# Mutations in a minibinder against an archaeal HTH arsR-type protein

The target was an HTH arsR-type domain-containing protein from Archaea.

Target sequence: MVQSIDELVKIGEALGNPVRVKILKMLCEKEWYVYELAKELGISRQLLYLHLKKLEKAGLVESELRLEPGDPRAKKYYKAKKFKIVITNETLKNLKEV

Starting binder sequence: GEEESVEEDKESLIAAGLAGFEASRQSPEAFGAFIKKLFAGEENSSLENREDTMLDLAEYLRDNGKISKADMEEFKANTPAYFAYLAANQ

All structures and binding outcomes described here were computed, and none was measured.

1. With the starting binder as the reference, the first mutant carried Leu38Phe in helix 2, where the leucine lay against target Leu47. Predicted affinity increased greatly, and this mutant became the reference. Phe38 reached target Leu50 as well as Leu47, suggesting that the larger side chain covered this hydrophobic patch more fully. Nearby, binder Glu42 moved from target Ile43 to Val19 and Leu47 and formed a hydrogen bond with His51, which may also have helped. Binder Glu59 lost its salt bridge to target Lys54.

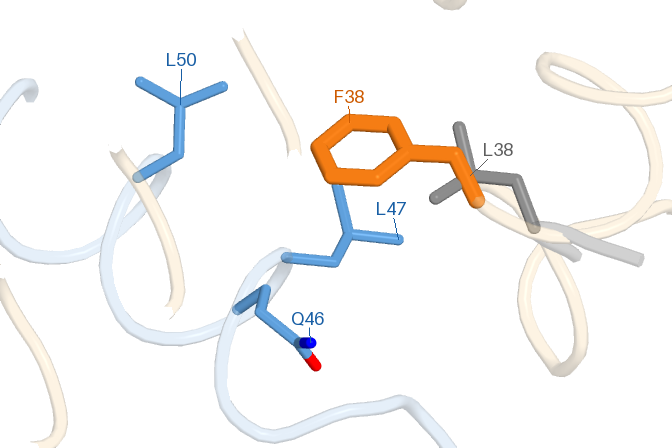
Leu38Phe, with the old side chain in gray, the new one in orange, and target Gln46, Leu47 and Leu50 in blue. The close-ups each come from a single predicted structure, whose polar contacts are dashed; the text counts only contacts that most of the models share.

2. Phe38Val/Glu42Asp replaced the ring on target Leu47 and Leu50 and shortened the loop glutamate that reached target Val19, Leu47 and His51. The modelled interface deteriorated sharply. Val38 kept only Leu47, while Asp42 lay against target Ile43 with no hydrogen bond to His51. Both side chains were probably too short for their former partners, although the pair did not reveal how much each mutation cost.

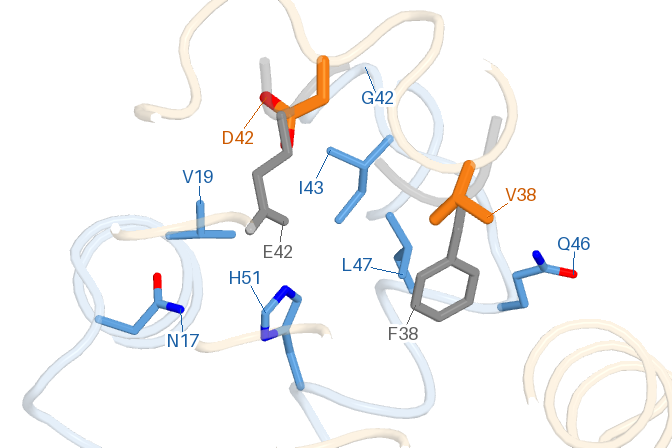
Phe38Val/Glu42Asp near target Val19, Ile43, Leu47 and His51.

3. Phe39Leu/Tyr60Phe altered a helix 2 residue touching target Leu47 and a helix 3 residue touching target Leu50. The pair was favored by the calculation and was carried forward as the new reference. Leu39 preserved the Leu47 contact, and Phe60 met target Tyr49 in addition to Leu50. Removing the hydroxyl may have let the ring settle better on this largely nonpolar surface, but neither mutation was tested alone.

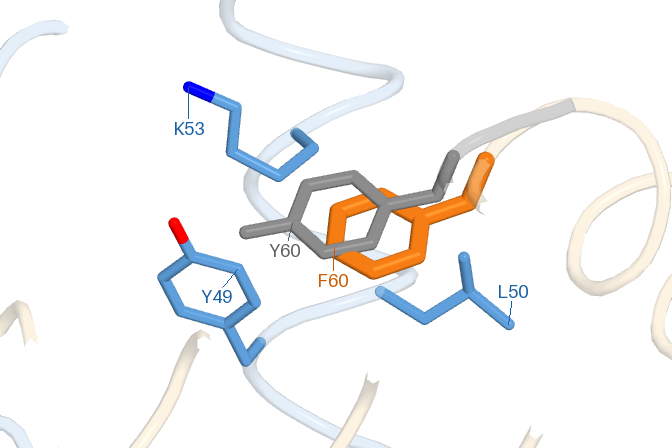
Tyr60Phe beside target Tyr49, Leu50 and Lys53.

4. Gly41Asp/Glu42Asp changed adjacent loop residues. Gly41 had only grazed target Gly42 and Ile43, whereas Glu42 engaged target Val19, Leu47 and His51. A large decrease in predicted affinity followed. Asp41 contacted Ile43 and hydrogen-bonded to the backbone of target Ser44, but Asp42 retained only Leu47. The new contacts apparently could not offset the lost ones, and replacing a flexible glycine may also have strained the loop.

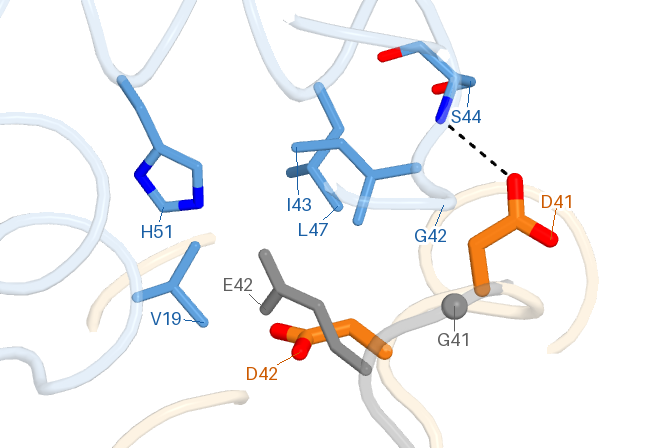
Gly41Asp/Glu42Asp with target Val19, Ile43, Ser44, Leu47 and His51.

5. Asp9Lys reversed the charge of a helix 1 residue that formed a salt bridge with target Arg45 and rested against Tyr49. This mutation was computed to be highly unfavorable. Lys9 left both partners for target Val34, and a backbone hydrogen bond between binder Ser12 and target Gln46 disappeared. Repulsion between the lysine and Arg45 was a likely cause.

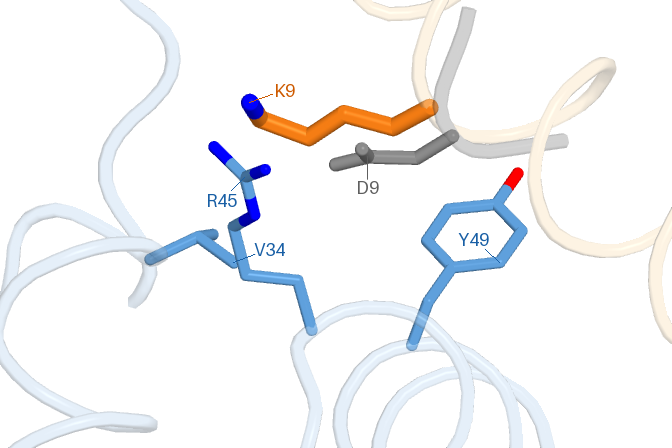
Asp9Lys among target Val34, Arg45 and Tyr49.

6. In Glu4Val/Asp56Glu, the original Glu4 only brushed target Arg73, while Asp56 in helix 3 formed salt bridges with target Arg20 and Lys54 and lay against Leu50 and Lys54. Predicted affinity was essentially unchanged, and the reference was retained. Val4 had no lasting target contact. Glu56 kept the Arg20 bridge and still touched Lys54, but lost the Lys54 bridge and the Leu50 contact. The site seemed to tolerate a longer side chain of the same charge.

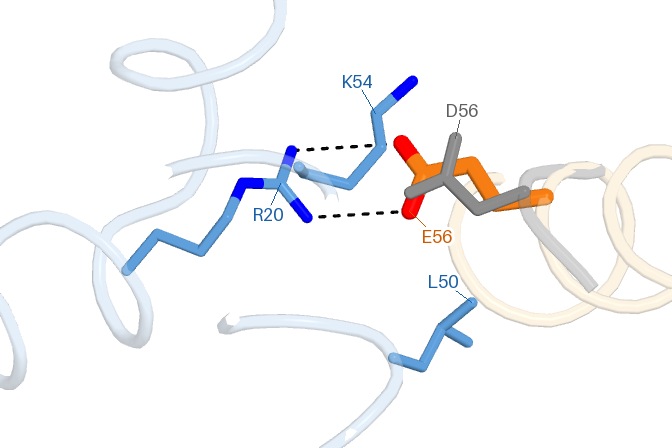
Asp56Glu beside target Arg20, Leu50 and Lys54.

7. Glu3Gly/Ser45Thr involved peripheral loop residues: Glu3 had no persistent contact with the reference's target, and Ser45 only skimmed target Val19. The modelled interface improved, and the mutant became the reference. Gly3 lightly touched target Arg73 and Ala74, as Thr45 did target Pro18 and Val19. Such faint contacts did not explain the gain, which could not be assigned to either mutation.

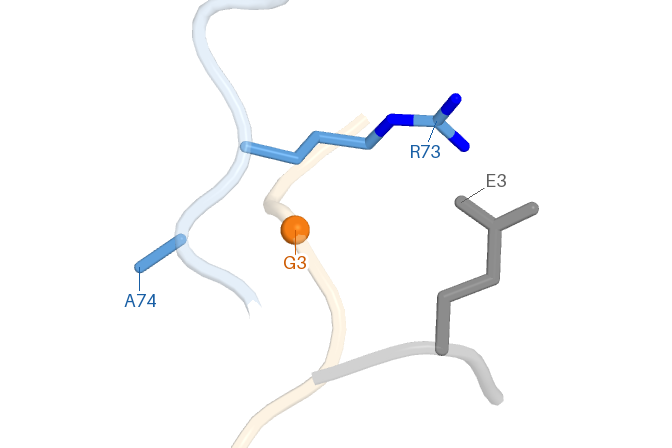
Glu3Gly near target Arg73 and Ala74, with the old binder laid onto the new pose.

8. Asp9Val removed the carboxylate from the position that paired with target Arg45 and touched Tyr49. The calculation showed no clear preference, so Asp9 stayed. Val9 made no salt bridge but nestled against both target residues, perhaps compensating through packing. Set beside mutant 5, this suggested that the lysine's positive charge or length had mattered more than the missing bridge.

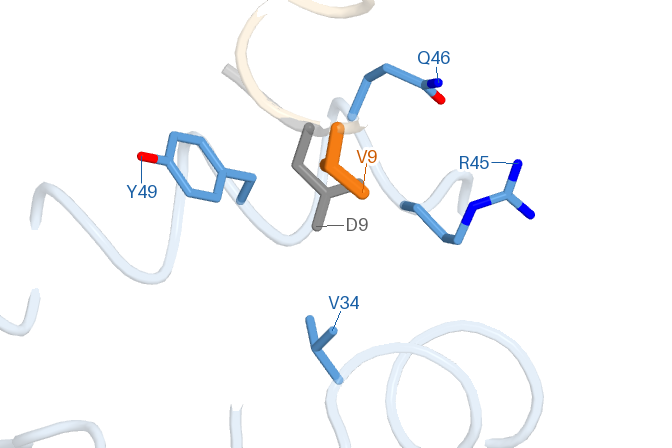
Asp9Val with target Val34, Arg45, Gln46 and Tyr49.

9. Ser12Gln/Gln26Glu changed two helix 1 residues, the first hydrogen-bonded to target Gln46 and the second without a stable target partner. Predicted affinity held about steady, and neither mutation was kept. Gln12 maintained a hydrogen bond and added packing against Gln46, while Glu26 remained unengaged. Position 12 appeared to have room for a longer polar side chain, with no evident benefit.

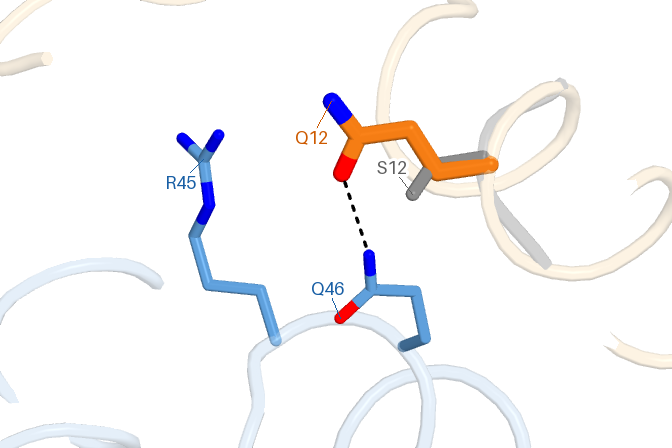
Ser12Gln next to target Arg45 and Gln46.

10. Leu13Phe/Glu42Pro replaced the helix 1 leucine seated against target Gln46, Tyr49 and Leu50, along with the glutamate at target Val19, Leu47 and His51. The calculation strongly disfavored this mutant. The binder could not be placed reliably, so no new contacts could be assigned. Crowding by the ring was a possible cause, as was a proline that restricted the loop and lacked a side chain able to hydrogen-bond with His51.

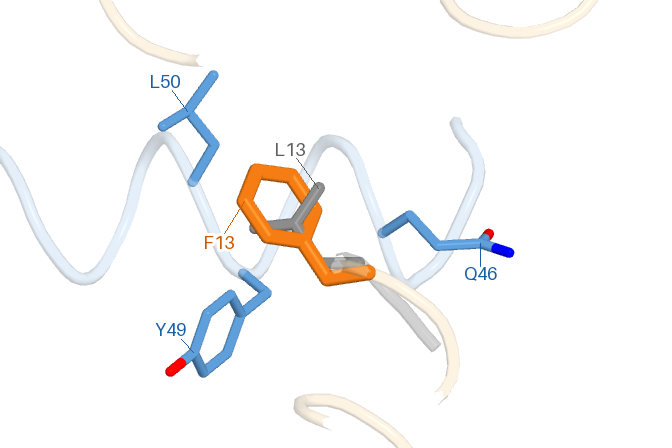
Leu13Phe with target Gln46, Tyr49 and Leu50.

11. Glu42Asp, now on its own, removed a methylene from the side chain that lay on target Val19 and Leu47 and hydrogen-bonded to His51. Predicted affinity decreased. Asp42 held on to Leu47 alone. Because the charge was conserved, reach was probably the deciding property, and this shortening likely contributed to the larger losses in mutants 2 and 4.

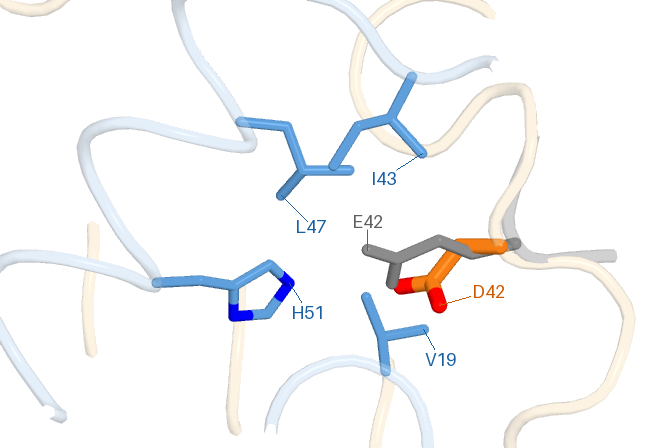
Glu42Asp among target Val19, Ile43, Leu47 and His51.

12. Phe38Leu/Asp56Glu restored the starting leucine in place of the ring on target Leu47 and Leu50, and lengthened the acid bridging target Arg20 and Lys54. The combination was computed to be unfavorable. Leu38 made only glancing contact with target Ser44, Gln46 and Leu47, while Glu56 kept both bridges but left Leu50. Given mutants 1 and 6, poorer packing at position 38 was the likelier cause.

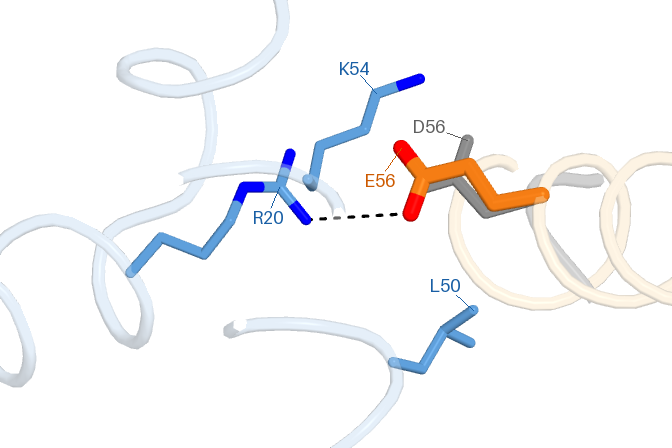
Asp56Glu with target Arg20, Leu50 and Lys54.

13. Asp56Arg/Phe60Met reversed the charge paired with target Arg20 and Lys54 and replaced the ring on target Tyr49 and Leu50. Predicted affinity decreased steeply. Arg56 found a salt bridge with target Glu13 but sat close to the positive Arg20 and Lys54, and Met60 touched only Leu50. Repulsion, reduced packing or both presumably outweighed the gains, which included a salt bridge from binder Asp52 to Arg20 and a hydrogen bond from binder Thr53 to target Asn17.

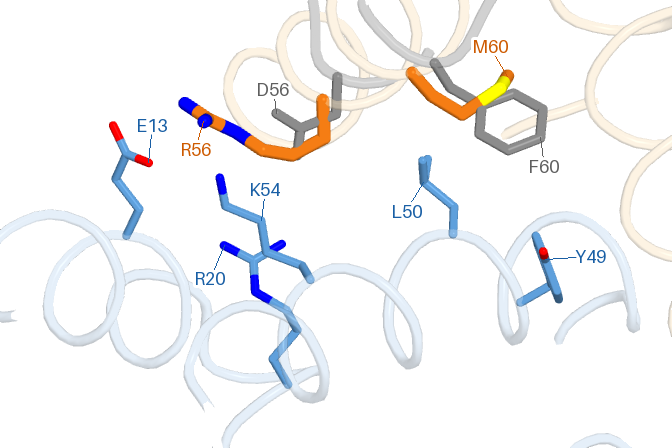
Asp56Arg/Phe60Met with target Glu13, Arg20, Tyr49, Leu50 and Lys54.

14. Leu13Ile substituted an isomer for the leucine contacting target Gln46, Tyr49 and Leu50. The modelled interface deteriorated. Ile13 still met Gln46 and Tyr49 but no longer reached Leu50. With size and hydrophobicity nearly constant, shape was the probable explanation, since isoleucine branches closer to the backbone.

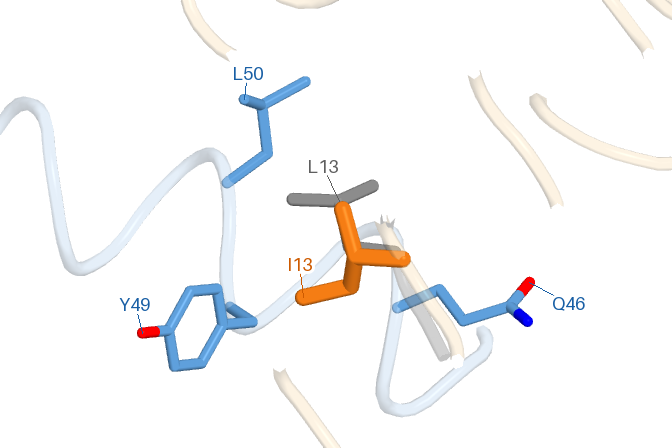
Leu13Ile beside target Gln46, Tyr49 and Leu50.

15. Ser12Thr added a methyl group to the serine that hydrogen-bonded to target Gln46. The mutation was computed to be roughly neutral and was not adopted. Thr12 leaned on Gln46 without the hydrogen bond, suggesting that the bond either contributed little or could be replaced by packing.

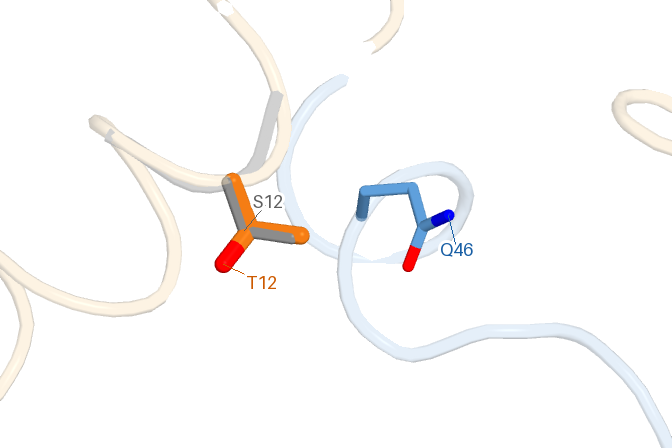
Ser12Thr next to target Gln46.

16. Gly3Glu/Asp56Glu returned glutamate to a position just brushing target Arg73 and Ala74, and again extended the partner of target Arg20 and Lys54. Predicted affinity hardly moved, leaving the reference in place. Glu3 grazed target Arg45 and Arg73, while Glu56 bridged to Arg20 and rested on Lys54. The result hinted that Gly3 was not essential to the gain in mutant 7, though the accompanying mutation left this uncertain.

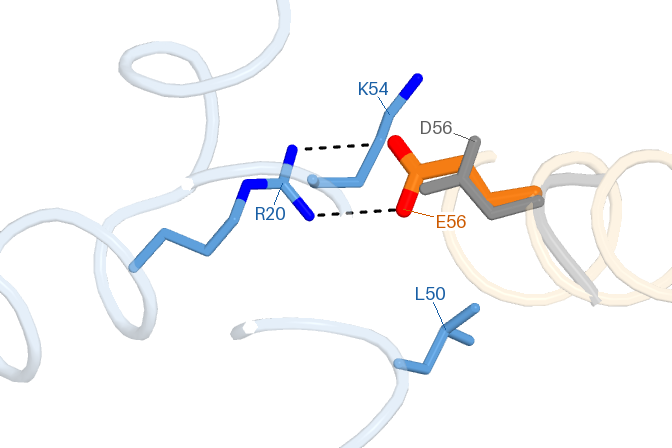
Asp56Glu near target Arg20, Leu50 and Lys54.

17. Asp63Ala truncated a helix 3 residue that formed a salt bridge with target Lys57. The modelled interface was about as good as before, and the reference stood. Ala63 had no regular contact with the target. The bridge apparently added little, as is common for ion pairs exposed to water.

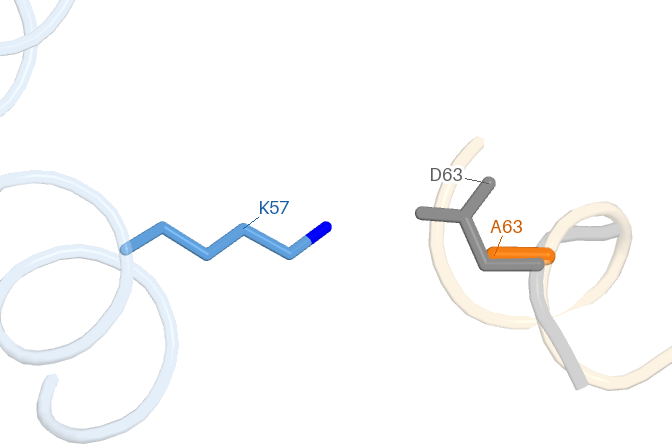
Asp63Ala beside target Lys57.

The best design overall was mutant 7, which differed from the start by Glu3Gly/Leu38Phe/Phe39Leu/Ser45Thr/Tyr60Phe. Its predicted affinity was far higher than the starting binder's, and its interface was modelled with confidence.

Final binder sequence: GEGESVEEDKESLIAAGLAGFEASRQSPEAFGAFIKKFLAGEENTSLENREDTMLDLAEFLRDNGKISKADMEEFKANTPAYFAYLAANQ

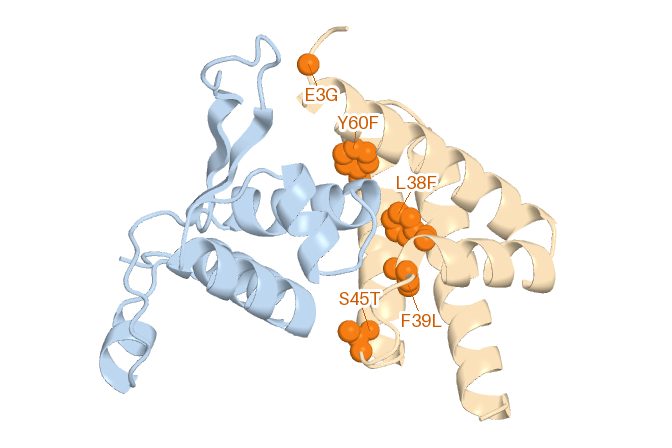
The whole final complex, with the target in pale blue, the binder in pale orange, and side chains that differ from the start as orange spheres.

The predictions favored close hydrophobic coverage of target Leu47, Tyr49 and Leu50. On the binder, this meant leucine rather than isoleucine at 13 and phenylalanine rather than a smaller aliphatic residue at 38, supported by Leu39 and Phe60, which were favored as a pair. Around that core, they favored a glutamate at binder position 42, long enough to reach target His51, and an acid at 56 facing target Arg20 and Lys54. Binder position 9 accepted aspartate or valine, position 12 accepted serine, threonine or glutamine, and the salt bridge from 63 was dispensable. The calculations argued against shortening the side chains at 38 or 42, combining Phe13 with Pro42, and placing a positive charge at 9 or, probably, at 56, where it would face the target's own basic residues.